# Nanobody mutations against reductive dehalogenase subunit A

The target is bacterial reductive dehalogenase subunit A.

Target sequence: MTVTRFQDFPLADRDREWDGDSAEQRVRKWAGAEDEPNAAYRDAHVWYDGEKPENFTSYKLLFADVIGGELKAVPRAVMAAGNVMQGGRGGVDLPPGDIDRVKNHLARYYQKMGETAPWDR

Starting nanobody, numbered sequentially along the chain: QVQLQESGGGLVQAGGSLRLSCAASGSILVFSTMGWYRQAPGKLRELVAAISSGGSTNYADSVKGRFTISRDNAKNTVYLQMNSLKAEDTAVYYCNAKGSYHKLDLNYWGQGTQVTVSS

Co-folded model of the target and the binder:
Amino acid sequence: MTVTRFQDFPLADRDREWDGDSAEQRVRKWAGAEDEPNAAYRDAHVWYDGEKPENFTSYKLLFADVIGGELKAVPRAVMAAGNVMQGGRGGVDLPPGDIDRVKNHLARYYQKMGETAPWDR
Amino acid sequence: QVQLQESGGGLVQAGGSLRLSCAASGSILVFSTMGWYRQAPGKLRELVAAISSGGSTNYADSVKGRFTISRDNAKNTVYLQMNSLKAEDTAVYYCNAKGSYHKLDLNYWGQGTQVTVSS
Repeated sequence: MTVTRFQDFPLADRDREWDGDSAEQRVRKWAGAEDEPNAAYRDAHVWYDGEKPENFTSYKLLFADVIGGELKAVPRAVMAAGNVMQGGRGGVDLPPGDIDRVKNHLARYYQKMGETAPWDR
Repeated sequence: QVQLQESGGGLVQAGGSLRLSCAASGSILVFSTMGWYRQAPGKLRELVAAISSGGSTNYADSVKGRFTISRDNAKNTVYLQMNSLKAEDTAVYYCNAKGSYHKLDLNYWGQGTQVTVSS
């Protein structure tokens, strides 16, 4: 159970629309990961299941897209993930020990956008 | 942040009707399932009704024919029309929304709204 390392990817435009399914497909192709996940594919997600790294379903909270041939963090994706992590009663299906680490990873992209993550306001 | 806000609860006489509403705010998601659960004092929380984003419904046997669940996907809102209410329907009713966000499973609950059916 592992939160990915912060890679400080460049930001896409703030207004860029976020479509996670389309972005995932472009990231697979860009990473050379169409047949199986690899490190480049993993780094575009906030969290992955380190016990089953060979499964595409082990990778959660995609936040990046390929734009002009470059991998970029998408502001709307970061904010959508933040809204999900700050959500109401009940919550997300992540190990409890990883919740703060996921939030900290996202908060670094919030900071890069000149924003404060919802849980730090 | 994602919030579920229930409304429409209250006190009603047996045989009466109530309509519960629950709006999910702060989310761009269309939840795969929305529904209502209830919990009476000293009892376990139980499913009342659920509805998928495609409109498929599921009801507890105790409410079939009396309660109707519906949803408005554009408003991210689920409704429960409760007719022919009985004292046994007295409980706190909780809104529930289930879905996923990029492979992450989500399961959110509302604060609950009291329904009290008097004889």

All structures and binding changes here are predicted by a computational model rather than measured.

## Step 1

Evaluate valine in place of the binder's Ile28, aspartate in place of Asn107 and asparagine in place of Tyr108: better binder, worse binder, or equivalent? Ile28 rests on target Ala80, and Asn107 pairs backbones with target Gly91. Tyr108 hydrogen-bonds to the target's Val84 backbone and covers its Gly87, Gly88 and Gly91.

Result: A far worse binder, as predicted. The model finds no reliable pose, so contacts cannot explain the loss.

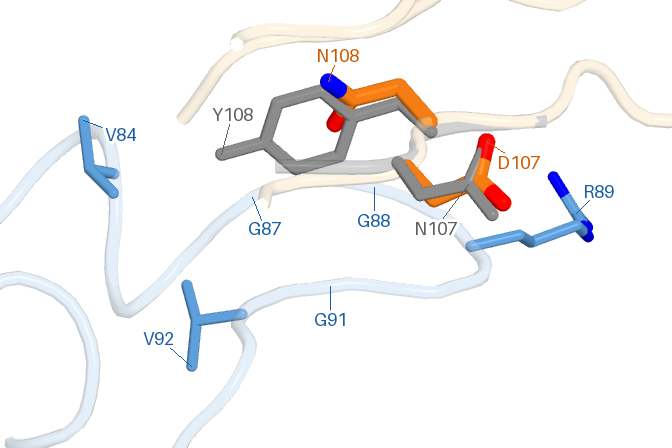
Binder mutations to Asp107 and Asn108 near target Val84, Gly87 and Gly91, with old side chains gray, new ones orange and target residues blue. Throughout, dashed lines are the polar contacts of just the one model drawn; the text goes by what most predictions agree on, which may be fewer bonds.

## Step 2

Do aspartate in place of Ser32, phenylalanine in place of Tyr101 and tyrosine in place of Leu104 damage binding? Ser32 has no consistent partner. Tyr101 hydrogen-bonds to target Trp18 and sits on the target's nonpolar Leu61, Ala80, Ala81 and Val84. Leu104 meets target Lys60, Leu61, Val92 and Leu94.

Result: They do; predicted binding suffers greatly. The variant's placement is uncertain, and no single mutation can be blamed.

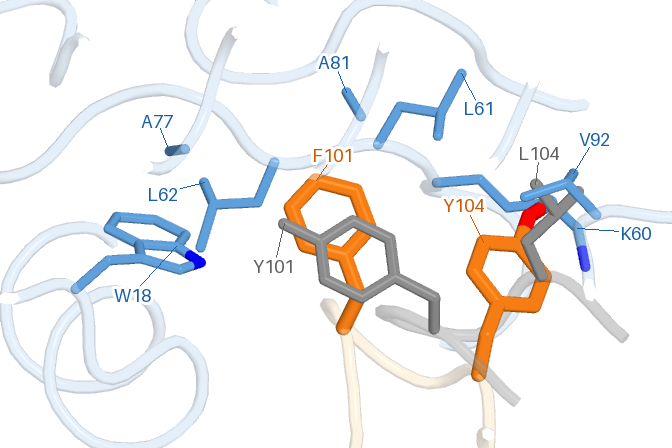
Binder mutations to Phe101 and Tyr104, with target Trp18, Leu61 and Val92.

## Step 3

Is a variant with tryptophan in place of Tyr101, glutamate in place of Lys103 and phenylalanine in place of Leu104 worse than the current lead? Tyr101 and Leu104 share target Leu61. Lys103 hydrogen-bonds to the target's Tyr41 and Phe56 backbone, near its positive Arg28.

Result: Yes, it is predicted to be far worse, with no dependable pose. Any attraction between glutamate and target Arg28 apparently cannot rescue this combination.

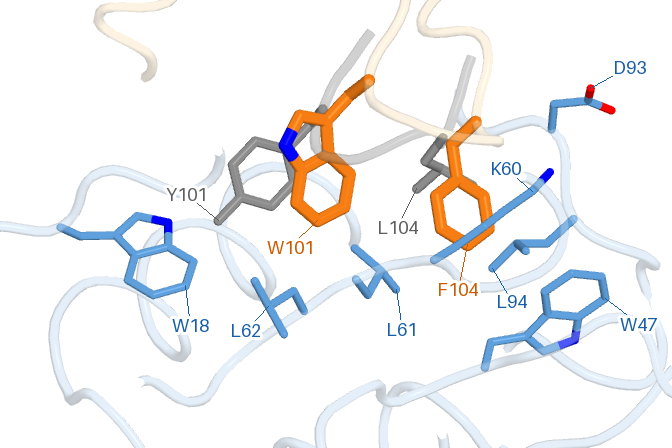
Binder mutations to Trp101 and Phe104, with target Trp18, Leu61 and Leu94.

## Step 4

Evaluate phenylalanine in place of both Tyr101 and Tyr108, with methionine in place of His102: better, worse, or equivalent? The tyrosines hydrogen-bond to target Trp18 and Val84 respectively, and His102 to the backbone of target Leu61 and Leu62.

Result: A better predicted binder, which becomes the current lead. Both rings lose those hydrogen bonds but retain most of their packing. Met102 keeps the backbone pairing with target Leu61 and lies against the target's Trp18, Gly20, Leu61 and Leu62. Broader nonpolar contact may help, though the three effects are not separated.

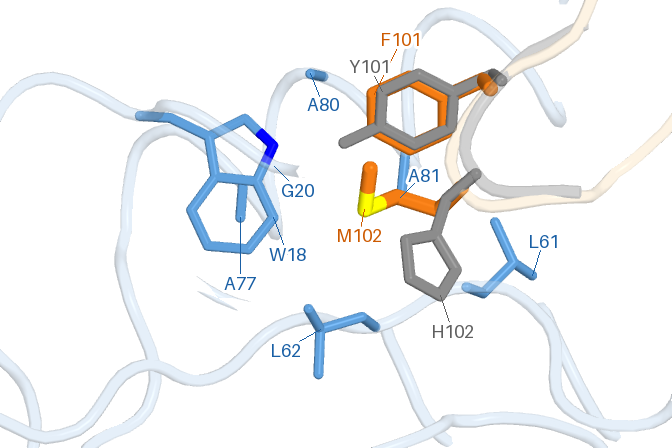
Binder mutations to Met102 and Phe101, with target Trp18, Gly20, Leu61 and Leu62.

## Step 5

Does leucine in place of both Phe101 and Phe108 damage binding? Phe101 covers target Leu61, Ala80, Ala81 and Val84, while Phe108 lies over target Gly87 and Gly88.

Result: It does; modelled binding falls sharply, and no clear pose emerges. Leucine is also nonpolar, so ring size or flatness probably matters at one or both positions.

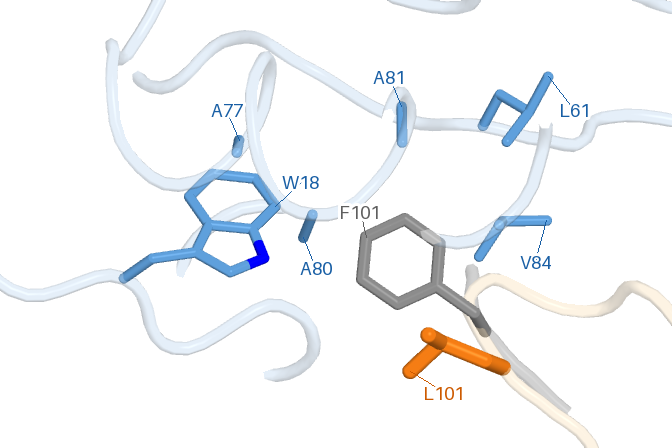
Binder mutation to Leu101, with target Leu61, Ala80 and Val84.

## Step 6

Is a variant with tryptophan in place of Phe101, the ring on target Leu61, Ala80, Ala81 and Val84, worse than the current lead?

Result: No, it is predicted to be about equivalent, and Phe101 stays. Trp101 gains target Trp18 but loses Leu61 and Ala81, a trade that may even out.

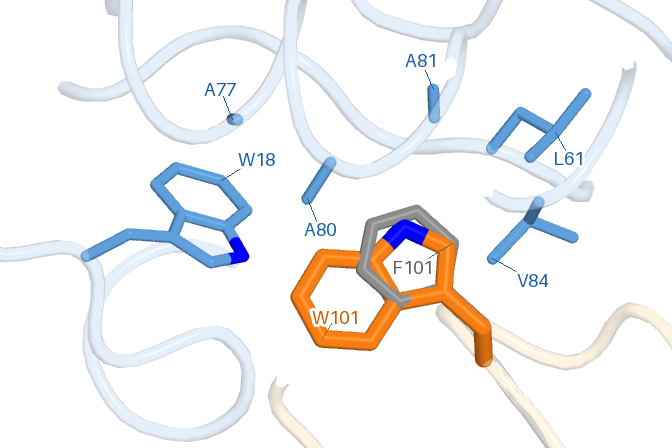
Binder mutation to Trp101, with target Trp18, Ala80 and Val84.

## Step 7

Evaluate glutamate in place of Leu104 and isoleucine in place of Phe108: better, worse, or equivalent? Leu104 touches target Leu61, Val92, Asp93 and Leu94, and Phe108 covers target Gly87 and Gly88.

Result: A far worse predicted binder, which cannot be placed reliably. Burying a negative charge beside target Asp93 could be costly, as could losing the ring.

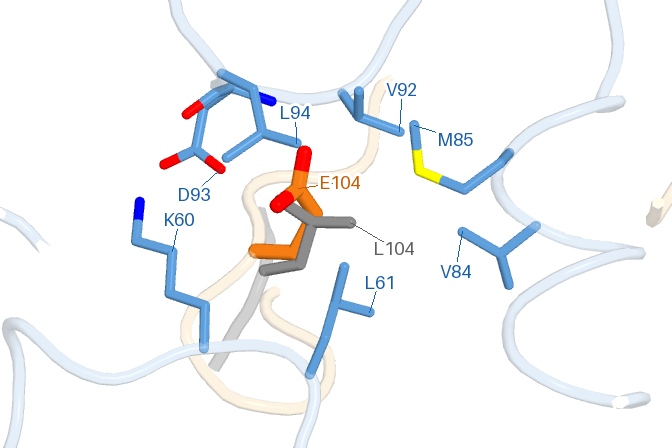
Binder mutation to Glu104, with target Leu61, Asp93 and Leu94.

## Step 8

Do histidine in place of Met102, leucine in place of Lys103 and tyrosine in place of Leu104 damage binding? Met102 and Leu104 both contact target Leu61, while Lys103 hydrogen-bonds to target Tyr41 and Phe56.

Result: They do; computed binding suffers badly. There is no trustworthy pose, but leucine cannot make lysine's side-chain hydrogen bonds, and tyrosine may be too bulky.

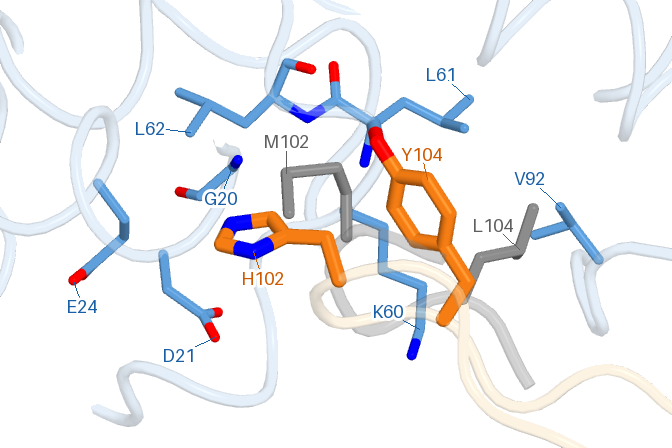
Binder mutations to His102 and Tyr104, with target Lys60, Leu61 and Leu62.

## Step 9

Is a variant with threonine in place of Phe101, glutamate in place of Asp105 and leucine in place of Phe108 worse than the current lead? The rings cover the target's nonpolar patch and glycines, and Asp105 pairs backbones with target Asp93.

Result: Yes, it is predicted to be much worse, with its pose unresolved. As in step 5, removing both rings is a plausible cause.

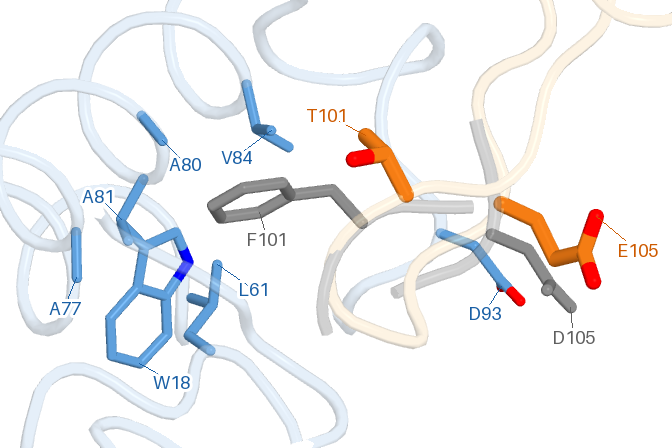
Binder mutations to Thr101 and Glu105, with target Leu61, Val84 and Asp93.

## Step 10

Evaluate arginine in place of Met102 and tyrosine in place of Asn107: better, worse, or equivalent? Met102 nestles against target Trp18, Gly20, Leu61 and Leu62, and Asn107 pairs backbones with target Gly91.

Result: A far worse binder in the model, without a reliable placement. Arginine's charge may suit methionine's nonpolar site poorly, or tyrosine may crowd its neighbours.

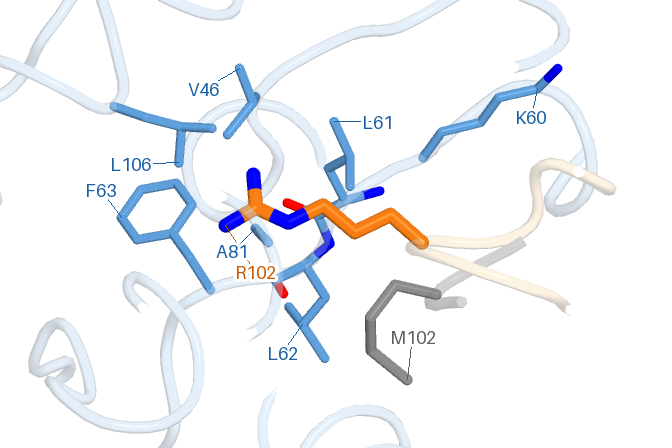
Binder mutation to Arg102, with target Lys60, Leu61 and Leu62.

## Step 11

Do arginine in place of Lys103, phenylalanine in place of Asp105 and valine in place of Asn107 damage binding? Lys103 hydrogen-bonds to target Tyr41 and Phe56. The other two pair backbones with target Asp93 and Gly91.

Result: They don't; predicted binding is about stable, and the current lead stays. Arg103 adds a salt bridge to target Glu24 and a hydrogen bond to the target's Tyr59 backbone. Phe105 and Val107 preserve the backbone pairing, which probably explains why such different side chains are tolerated.

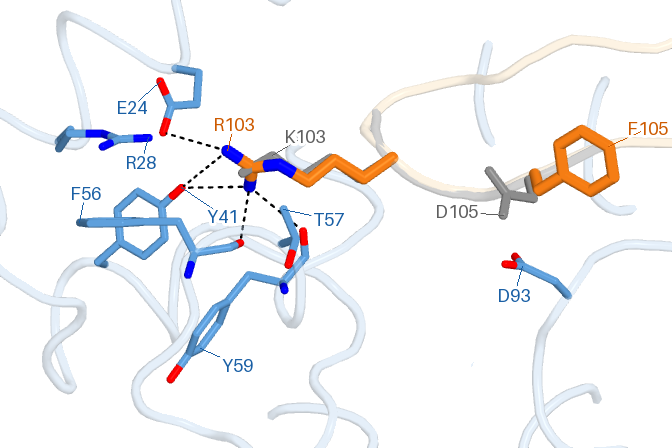
Binder mutations to Arg103 and Phe105, with target Glu24, Tyr41 and Asp93.

## Step 12

Is a variant with tyrosine in place of Leu106, which touches target Val84, worse than the current lead?

Result: No, it is predicted to be better and becomes the current lead. Tyr106 spans target Val84 and Val92, and Phe101 gains contact with target Trp18. The wider nonpolar coverage seems to outweigh backbone hydrogen bonds lost at binder Val2 and Asp105.

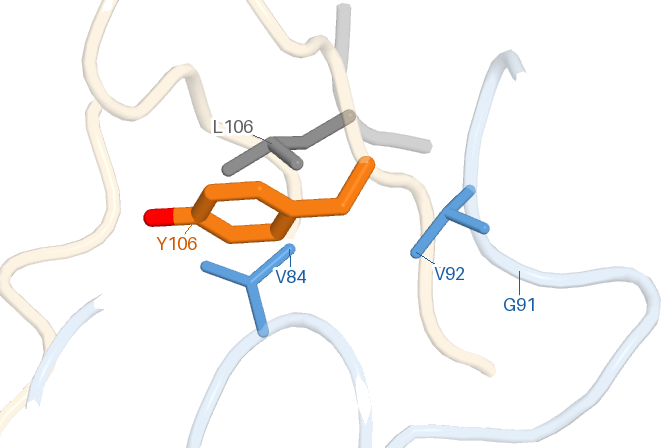
Binder mutation to Tyr106, with target Val84, Gly91 and Val92.

## Step 13

Evaluate aspartate in place of Ser27, proline in place of Phe101 and glutamate in place of Tyr106: better, worse, or equivalent? Ser27 grazes target Asn83, Phe101 fills the patch around target Ala80, and Tyr106 covers target Val84 and Val92.

Result: A far worse predicted binder, with no settled pose. Stripping two rings from nonpolar surfaces while adding charge is a likely cause.

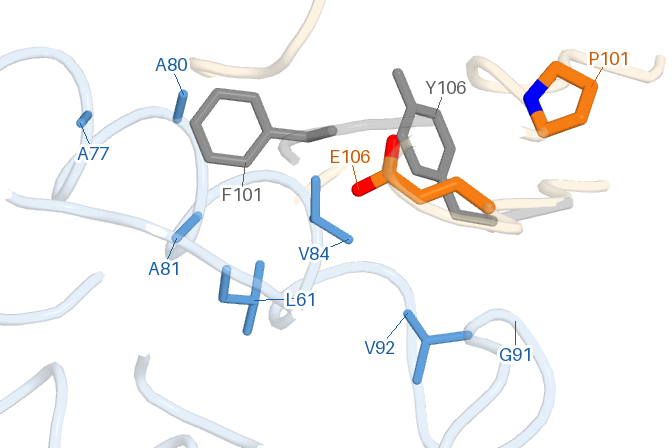
Binder mutations to Pro101 and Glu106, with target Ala80, Val84 and Val92.

## Step 14

Do histidine in place of Met102 and arginine in place of Lys103 damage binding? Met102 touches target Trp18, Gly20, Leu61 and Leu62, while Lys103 hydrogen-bonds to the target's Phe56 backbone.

Result: They do; predicted binding drops steeply. Arg103 reaches target Glu24, but His102 retains only target Leu62. The lost packing and the lost backbone pairing with target Leu61 probably dominate.

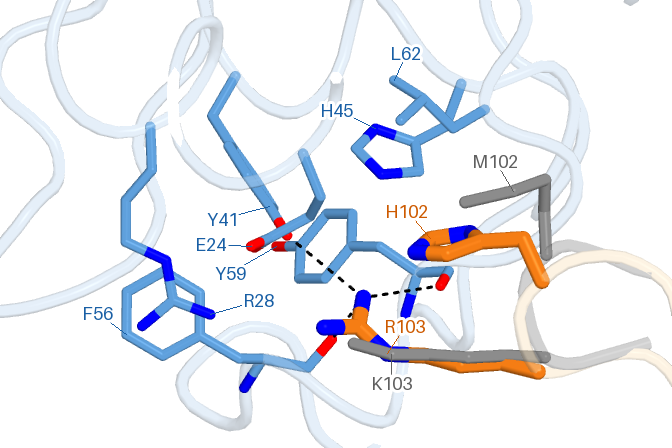
Binder mutations to His102 and Arg103, with target Glu24, Tyr41 and Leu62.

## Step 15

Is a variant with only arginine in place of Lys103 worse than the current lead? The lysine bonds to target Phe56, close to target Arg28.

Result: No, it is computed to be about equivalent, and Lys103 stays. Arginine adds a salt bridge to target Glu24 and hydrogen bonds to target Tyr41 and Tyr59, so the contacts leave the tie unexplained. The comparison points to histidine as the cause of the loss in step 14.

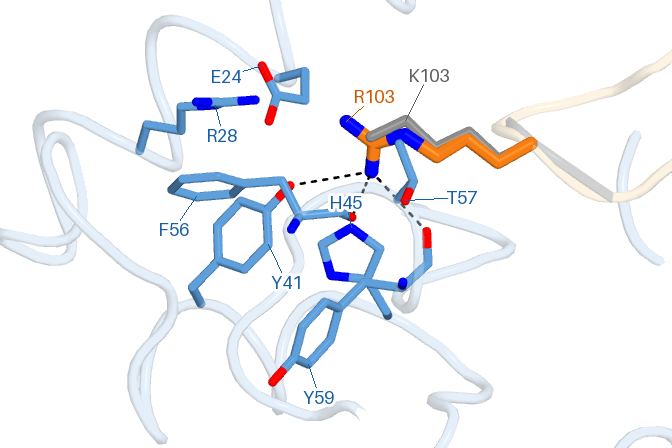
Binder mutation to Arg103, with target Glu24, Arg28, Tyr41 and Tyr59.

## Step 16

Evaluate valine in place of both Leu104 and Asn107: better, worse, or equivalent? Leu104 touches target Lys60, Leu61, Val84 and Val92 through Leu94, while Asn107 pairs backbones with target Gly91.

Result: A better predicted binder, and both mutations are kept. Val104 holds on to target Lys60, Leu61 and Leu94. Val107 keeps its backbone bond and now also rests against target Gly91. Phe108 trades target Gly91 for Gln86, and Tyr106 loses target Val92. Valine favors extended backbones and may steady this paired stretch, though neither mutation is tested alone.

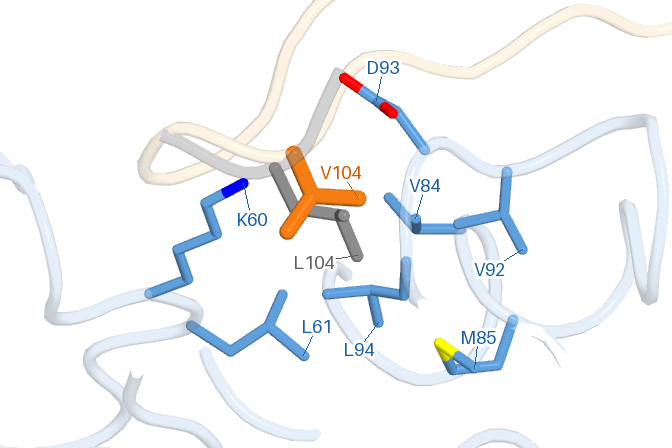
Binder mutation to Val104, with target Lys60, Leu61 and Leu94.

## What the predictions favor

The best design carries Phe101, Met102, Val104, Tyr106, Val107 and Phe108. It is predicted to bind far better than the start, with a confidently modelled interface.

Final sequence: QVQLQESGGGLVQAGGSLRLSCAASGSILVFSTMGWYRQAPGKLRELVAAISSGGSTNYADSVKGRFTISRDNAKNTVYLQMNSLKAEDTAVYYCNAKGSFMKVDYVFWGQGTQVTVSS

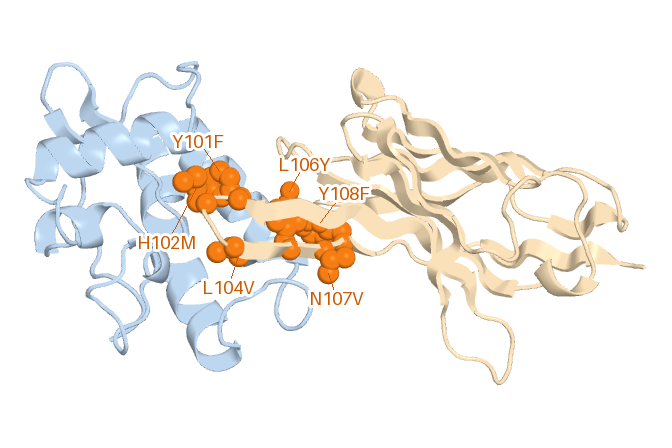
The final complex, with the target pale blue, the binder pale orange and the mutated side chains as orange spheres.

Binder positions 101 to 108, in the CDR3 loop, carry the interface, supported by Val2, Ile28 and Leu29. The predictions favor an aromatic ring at 101 on the target's alanine-rich helix, methionine at 102 beside target Trp18, and tyrosine at 106 over target Val84. They also appear to favor a compact nonpolar residue at 104 and a ring at 108. Lysine and arginine serve about equally at 103. Positions 105 and 107 work mainly through backbone bonds and accept some very different side chains.

The predictions argue against returning to histidine at 102. They also disfavor removing the rings at 101 and 108, putting aromatics at 104, and placing glutamate at 103, 104 or 106, although these warnings rest on combined mutations.